Nanobody variants against a Sulfobacillus dehydratase

The target is 4a-hydroxytetrahydrobiopterin dehydratase from Sulfobacillus, and the binder is a 122-residue nanobody. The site spans two helices, an adjoining loop and strand, and the end of the target chain. All structures and binding effects here are computer predictions, not laboratory measurements.

Target sequence: MRLSQDKVVTELQHMPGWEWVSPGAIRKEFVFADFTGSVQFVGRTVHPANAMGHHPDIDIRYNRVLITLTTHDEGGVTAKDLELAQKLDLLE

Starting nanobody: EVQLQASGGGLVQAGGSLRLSCAASGSLPSNYIMAWYRQSPGKERELVAKSTLKYALYADSVKGRFTISNDAAKNTVDLQMNSLKPEDTAVYYCNASWIRKSGDNPTKIRVWGQGTQVTVSS

This is the structural model for those sequences.
């Protein structure tokens, strides 16, 4: 079930570095020491994403990984996006 | 300024339990991530457990035996350690991290506590 922007923004207050992106996604940039760190982090995302059946959009630029989460078939942010975001924070 | 203090260590026989607490002095922001690390003599510091508000991650060596939890009444993040083994002997440290946004460049802030010794005898 798609969450309202106000609900999502309230939840993000407890999720370091995650921001609302119009019209309905959440996004965070992860920064590492080098390219190896970035690629290793992305590799660690595979298991939790597959386990949830929910996958991020991933953009790797050298030592920076931009993660965007949305639920396409709901047209916005759902509880799955918030859950996966918190699980990804544990992998950093 | 935030300072962390780990406590609750001690000497315990194998199979026993201990509960470690990590207390913060000062104000933590609402969006911090807490972690427990340990370091044995001659080894590198290793992650033991890490938590967000709702979710936790554990090292494979402690999974099923250790539980990280938030104690809101005491404003601590605790590590319950059960079924302790001699291999768990180490200095245990807590760590908090969060993002401080200043303009366009967010900064990751990390604070470490002083450690507490855990010794598990056979």
């Amino acid at each position: 079930m798609r969450l309202s922007q106000d609900k999502v923004v309230t939840e993000l207050q407890h999720m370091p570095g995650w921001e609302w992106v119009s019209p309905g996604a959440i996004r965070k940039e992860f920064v590492f020491a080098d390219f190896t760190g970035s690629v290793q982090f992305v590799g660690r995302t595979v298991h939790p994403a597959n386990a949830m059946g929910h996958h991020p959009d991933i953009d790797i630029r050298y030592n920076r990984v931009l993660i965007t989460l949305t639920t396409h078939d709901e047209g916005g942010v759902t509880a799955k996006d918030l859950e996966l975001a918190q699980k990804l924070d544990l992998l950093e | 300024e935030v300072q962390l203090q780990a406590s609750g260590g001690g000497l315990v026989q194998a199979g026993g339990s201990l509960r470690l607490s990590c207390a913060a002095s000062g104000s933590l922001p609402s969006n911090y991530i807490m972690a427990w690390y340990r370091q044995s003599p001659g080894k590198e510091r290793e992650l033991v457990a890490k938590s967000t508000l709702k979710y936790a991650l554990y090292a494979d060596s402690v999974k099923g035996r250790f539980t990280i939890s938030n104690d809101a009444a005491k404003n601590t993040v605790d590590l319950q350690m059960n079924s302790l083994k001699p291999e768990d002997t180490a200095v245990y440290y807590c760590n908090a991290s969060w993002i401080r946004k200043s303009g366009d460049n967010p900064t990751k802030i990390r604070v470490w506590g002083q450690g507490t010794q855990v010794t598990v005898s056979s």

Numbering is sequential along each chain and follows no antibody scheme. On the target, E11 to H14 lie in one helix, M15 to G17 in the loop and E19 in the strand. E83 to L91 lie in the other helix, followed by the terminal E92. Every mutation is in the nanobody, and each variant is built on the running best, initially the starting design.

Variant 1. I99→V shortens a CDR3 side chain that packs against target P16. The model estimates that binding is essentially unchanged. Valine still meets P16 and also touches target G17, so either branched hydrophobic residue seems to suit this loop. The starting design remains the running best.

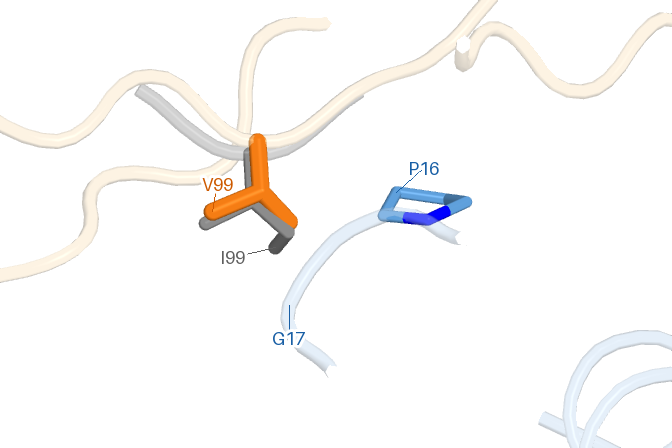
I99→V beside target P16 and G17, with the old side chain in gray, the new one in orange and target residues in blue. These views use one predicted model apiece and draw its polar contacts as dashes; the description keeps to bonds found in a majority of the models.

Variant 2. A56→R replaces a CDR2 alanine that only grazes target L90. The predicted grip is about as tight as before. Arginine also just brushes L90, which suggests that its length and charge find no use here. The mutation is not kept.

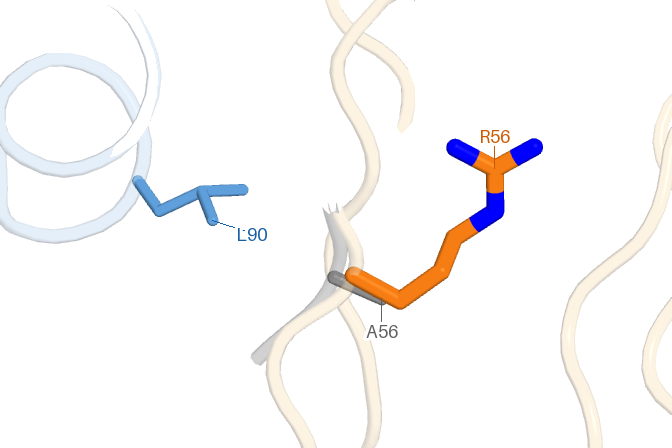
A56→R near target L90.

Variant 3. S30→N + Y55→N alters both CDR1 and CDR2. S30 hydrogen-bonds to the backbone of target Q13 and, through its own backbone, to target H14, while Y55 lies against target E83, Q86 and K87. The variant is predicted to perform far worse than the running best. The model cannot place it reliably, so its contacts are unknown. Losing the broad aromatic face is a plausible cause, though the change at 30 could also contribute. Neither mutation is kept.

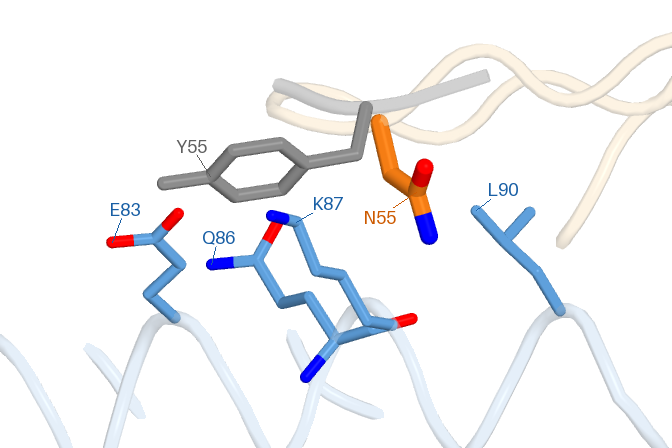
Y55→N overlaid on the earlier design's pose, with target E83, Q86, K87 and L90.

Variant 4. P106→R replaces a CDR3 proline that has no lasting contact with the target. Predicted affinity rises above the running best. R106 forms a salt bridge with target E19, which already pairs with binder K101. A long, positive side chain reaching this carboxylate is the likely source of the gain, and this variant becomes the running best.

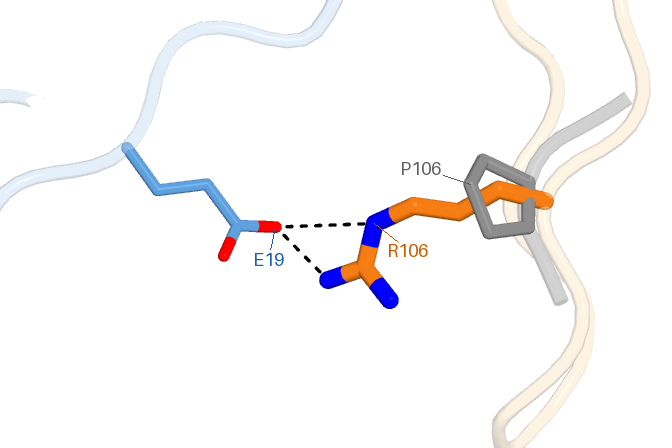
P106→R with target E19.

Variant 5. N31→Y + S51→Y + T52→Y introduces three aromatic rings. N31 packs against target H14 and P16, and S51 skims target L90. T52 hydrogen-bonds to target Q86 and rests against Q86 and L90. The model estimates that binding is greatly diminished, and it finds no dependable pose. So much added bulk may crowd the interface, although no single tyrosine can be blamed. All three are discarded.

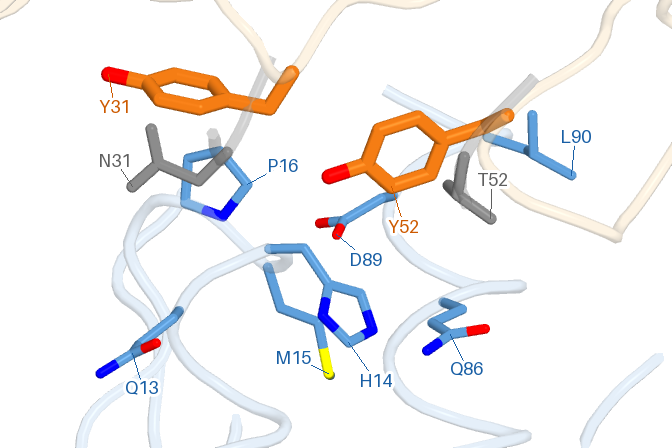
T52→Y and N31→Y with target Q13 to P16, Q86, D89 and L90.

Variant 6. S51→L + L53→T + K54→R reworks CDR2. S51 has only its marginal contact with target L90, and L53 leans on target H14. K54 makes a salt bridge with target E11 and uses its backbone to hydrogen-bond to target Q86. The modelled grip is far looser than before, and the binding position becomes uncertain. Arginine preserves the positive charge, so altered shape is a likelier cause. Both substitutions tried so far at 51 are bulky, but neither comes alone. The running best stands.

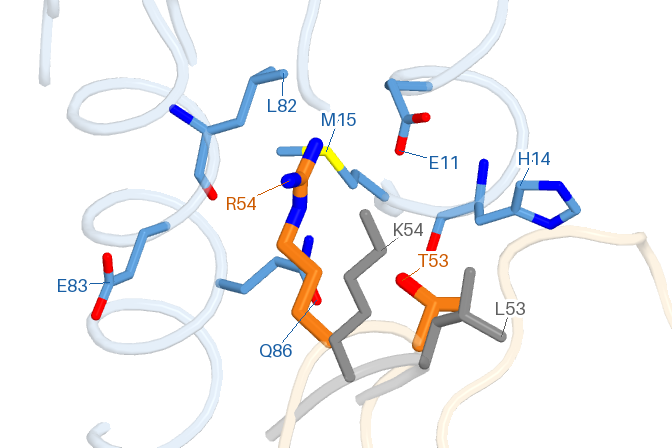
K54→R and L53→T overlaid on the earlier design's pose, with target E11, H14, M15, L82, E83 and Q86.

Variant 7. T52→N + L53→I changes the threonine that meets target Q86 and L90 and the leucine on target H14. In the prediction, this variant performs worse than the running best. N52 bonds to the backbone of Q86 and still packs on L90, but no longer packs on Q86, while I53 hardly reaches H14. In CDR1, S30 loses its hydrogen bonds to target Q13 and H14, and I33 leaves target P16. These modest CDR2 changes appear to shift how the neighbouring loop sits, and they are dropped.

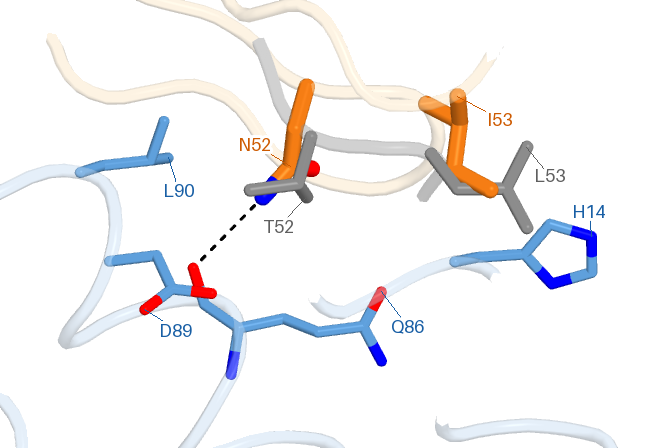
T52→N and L53→I with target H14, Q86, D89 and L90.

Variant 8. N31→K + T52→S lengthens the residue on target H14 and P16 and removes a methyl group from the one on target Q86 and L90. Predicted affinity sinks below the running best. K31 hydrogen-bonds to the backbone of target L12 and lies along Q13 to P16, and binder K108 gains packing on target E92. However, S52 keeps only the hydrogen bond to Q86, S30 loses its bond to H14, and I33 parts from target D89. The lost packing suggests that threonine's methyl matters, although K31 may share responsibility. Neither mutation is kept.

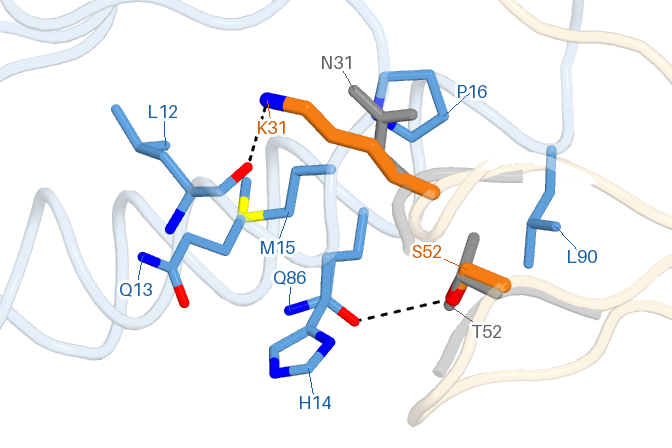
N31→K and T52→S with target L12 to P16, Q86 and L90.

Variant 9. N31→A + I99→V + N105→H touches CDR1 and CDR3. N31 packs on target H14 and P16, I99 now lies against target P16 and G17, and N105 makes no steady contact. The model estimates that these mutations greatly boost binding. A31 packs against target H14, M15 and P16, and its backbone hydrogen-bonds to that of target Q13. V99 retains the isoleucine's contacts, and H105 finds no stable partner. Elsewhere, K108 gains packing on target E92, while K54 loses its salt bridge to target E11. Since I99→V alone made little difference, a reasonable inference is that the small alanine lets CDR1 settle closer, though its effect is not isolated. All three mutations enter the running best.

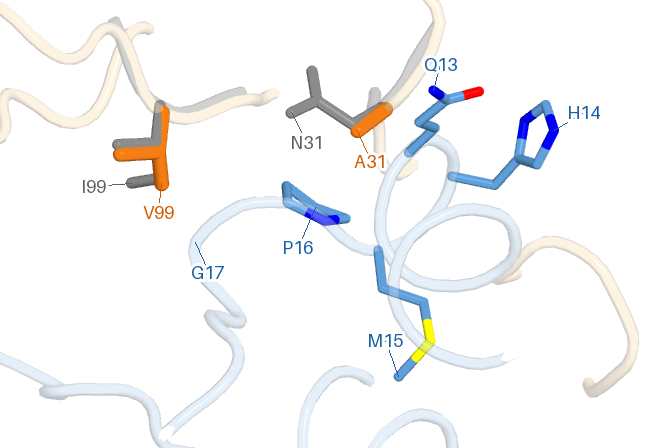
N31→A and I99→V with target Q13 to G17.

Variant 10. K50→H + T52→Q alters two CDR2 residues that pack on target L90. K50 also hydrogen-bonds to the backbone of target E92, and T52 to target Q86. The computed grip is much looser than before, with no trustworthy placement on the target. Histidine may lack the reach of lysine, and glutamine may be too long for the threonine's place. The pair is not carried forward.

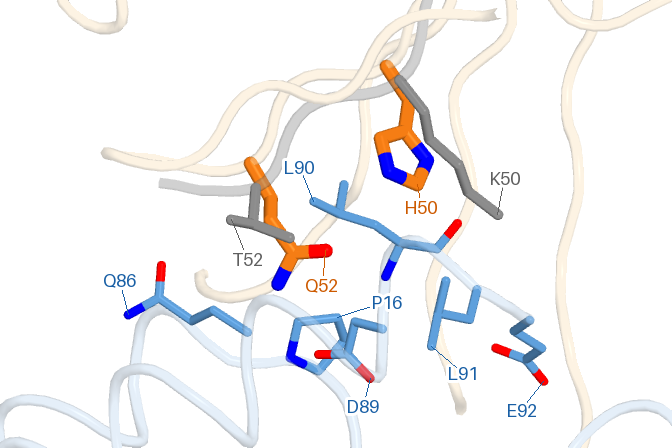
T52→Q and K50→H overlaid on the earlier design's pose, with target P16, Q86 and D89 to E92.

Variant 11. I33→L + Y55→K changes a CDR1 isoleucine that rests on target P16 and D89, and the tyrosine on target E83, Q86 and K87. The variant is expected to perform far worse than the running best, and the model settles on no clear pose. Lysine could in principle pair with E83, but it lacks a flat ring and would sit near the positive K87. The different branching of leucine may matter too. Both mutations are dropped.

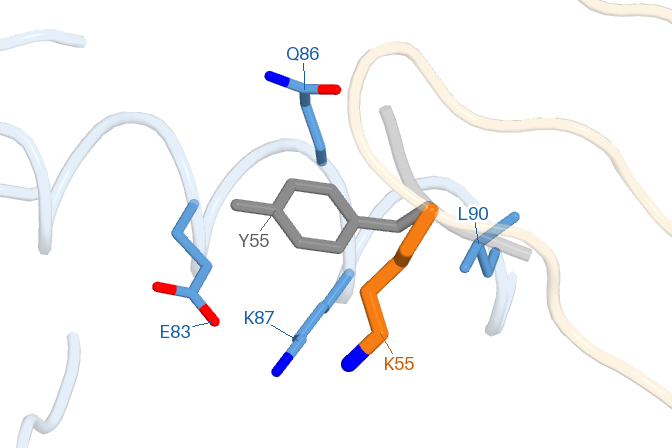
Y55→K overlaid on the earlier design's pose, with target E83, Q86, K87 and L90.

Variant 12. Y55→N + K101→S + R106→G replaces the ring on target E83, Q86 and K87, along with the CDR3 residues that form salt bridges to target E19. Predicted affinity falls far below the running best, and no reliable complex emerges. The variant gives up aromatic packing and charge pairing together, so either loss could be responsible. The running best is unchanged.

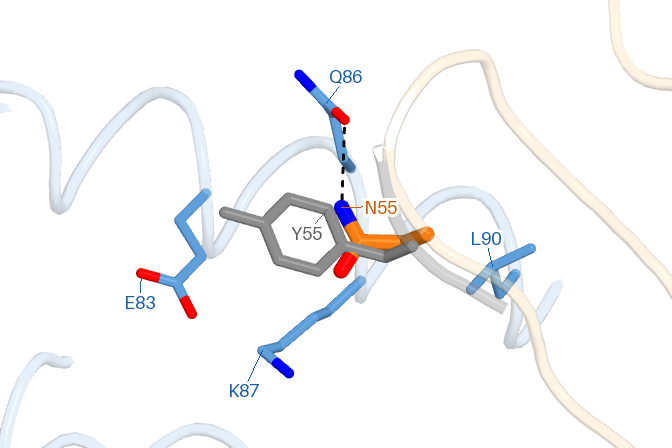
Y55→N with target E83, Q86, K87 and L90.

Variant 13. L53→G + R110→D removes the side chain on target H14 and reverses the charge of a CDR3 residue with no steady target contact. The model estimates that binding improves. Neither G53 nor D110 makes lasting contact with the target. K54 regains its salt bridge with target E11 and gives up its backbone hydrogen bond to target Q86. Glycine may let CDR2 bend so that K54 reaches E11, but the contacts reveal no role for D110, and the two effects cannot be separated. This variant becomes the running best.

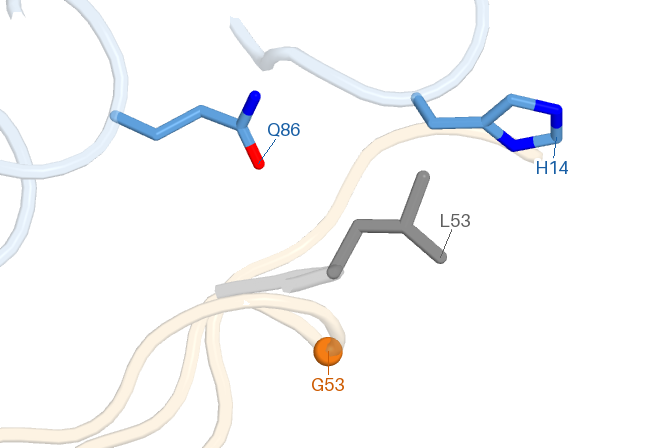
L53→G with target H14 and Q86.

Variant 14. A31→N + K101→Y restores the original residue at 31 and puts a ring at 101. A31 makes the backbone bond to target Q13 and packs on H14 to P16, while K101 both packs and forms a salt bridge with target E19. The predicted grip is far looser than before, and the pose is too uncertain to read. Tyrosine cannot supply the positive charge, and asparagine may undo the close fit of CDR1. Earlier designs dock with N31, which casts some suspicion on Y101 or on the combination. Neither mutation is kept.

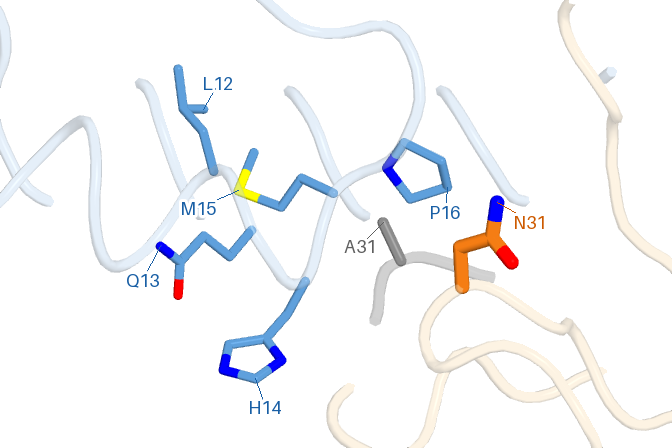
A31→N with target L12 to P16.

Variant 15. S30→E + A31→D + K50→Q places acidic residues where S30 and A31 meet target Q13 to P16, and neutralizes the lysine on target L90 and E92. The variant is modelled to perform far worse than the running best, with no convincing binding position. Carboxylates are probably poor partners for backbone carbonyls, and all three changes make the binder more negative against a site rich in acidic residues. The set is discarded.

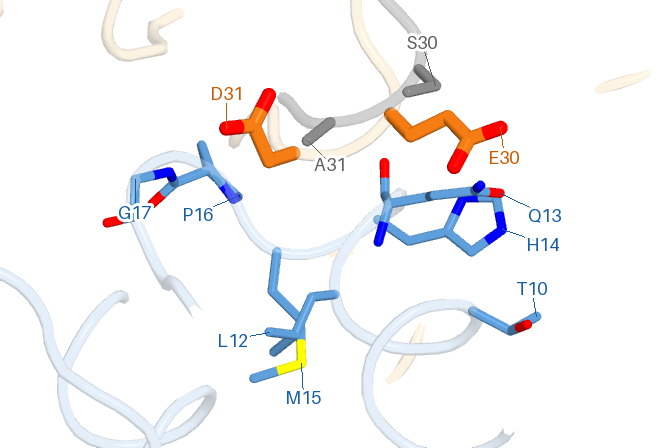
A31→D and S30→E overlaid on the earlier design's pose, with target T10 and L12 to G17.

Variant 16. Y55→H + L57→P changes the tyrosine on target E83, Q86 and K87 and a CDR2 leucine that packs on target L90. Computed affinity drops far below the running best, and the model cannot dock the variant with confidence. Histidine offers a smaller, more polar ring, while proline may both lose the hydrophobic contact and distort the backbone. The running best stays.

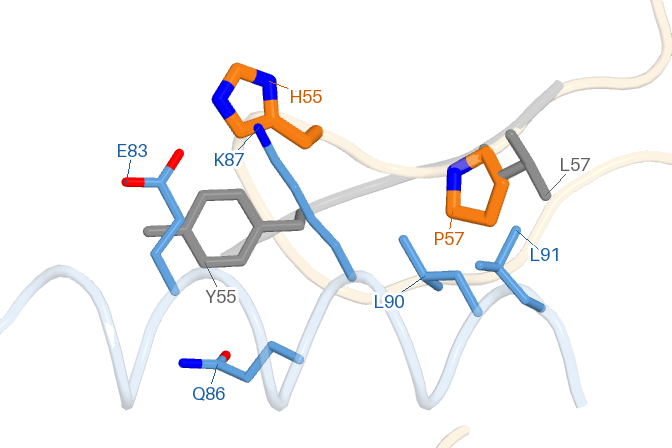
Y55→H and L57→P overlaid on the earlier design's pose, with target E83, Q86, K87, L90 and L91.

Variant 17. A31→N + T52→R replaces the alanine against target Q13 to P16 and the threonine against target Q86 and L90. The model estimates that binding is sharply diminished, and it gives no dependable pose. Arginine is probably too large for position 52, as tyrosine and glutamine may be, though the return to N31 could add to the loss. Neither mutation is carried forward.

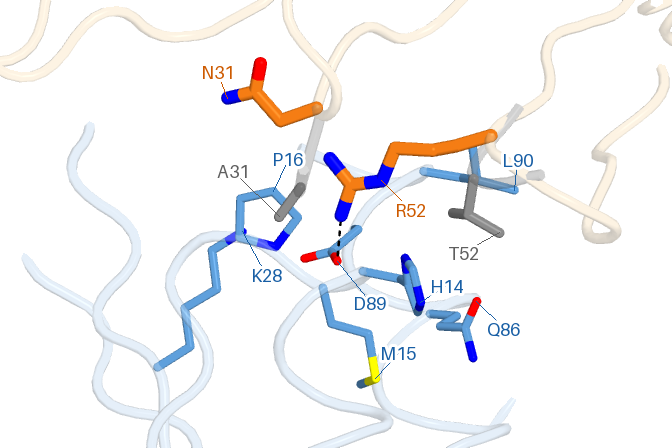
T52→R and A31→N with target H14 to P16, K28, Q86, D89 and L90.

The best design overall is variant 13, which carries N31→A + L53→G + I99→V + N105→H + P106→R + R110→D. It is predicted to bind far better than the starting nanobody, and its modelled interface is confident.

Final nanobody: EVQLQASGGGLVQAGGSLRLSCAASGSLPSAYIMAWYRQSPGKERELVAKSTGKYALYADSVKGRFTISNDAAKNTVDLQMNSLKPEDTAVYYCNASWVRKSGDHRTKIDVWGQGTQVTVSS

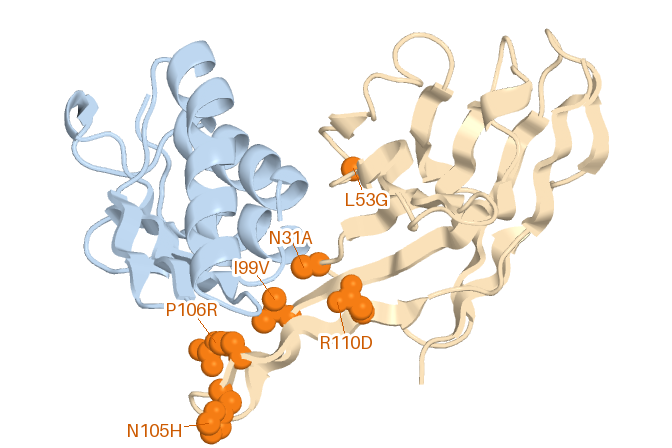
The final complex, with the target in pale blue, the nanobody in pale orange and side chains that differ from the start as orange spheres.

Against target Q13 to G17, the predictions favor a close fit built from compact binder residues: serine at 30 for hydrogen bonding, alanine at 31 for a backbone-to-backbone approach, and branched hydrophobic residues at 33 and 99 around target P16. Valine and isoleucine serve about equally at 99.

Along the target helix bearing Q86 and L90, they favor binder K50 for its reach to the backbone of E92, T52 for its combination of hydroxyl and methyl, Y55 for its broad ring and L57 for hydrophobic packing. Every variant that replaces one of these fares worse in the model, although each also carries other mutations. The leucine at 53 appears dispensable.

For the target's glutamates, the predictions favor long, positive binder side chains: K54 at E11, K101 and R106 at E19, and K108 at E92. R106 has the clearest support because it is tested alone, whereas arginine at 56 brings no gain. The modelled results argue against bulky residues at 51 and 52, acidic ones at 30 and 31, proline at 57, replacing the tyrosine at 55 and removing the positive charges that face target E19.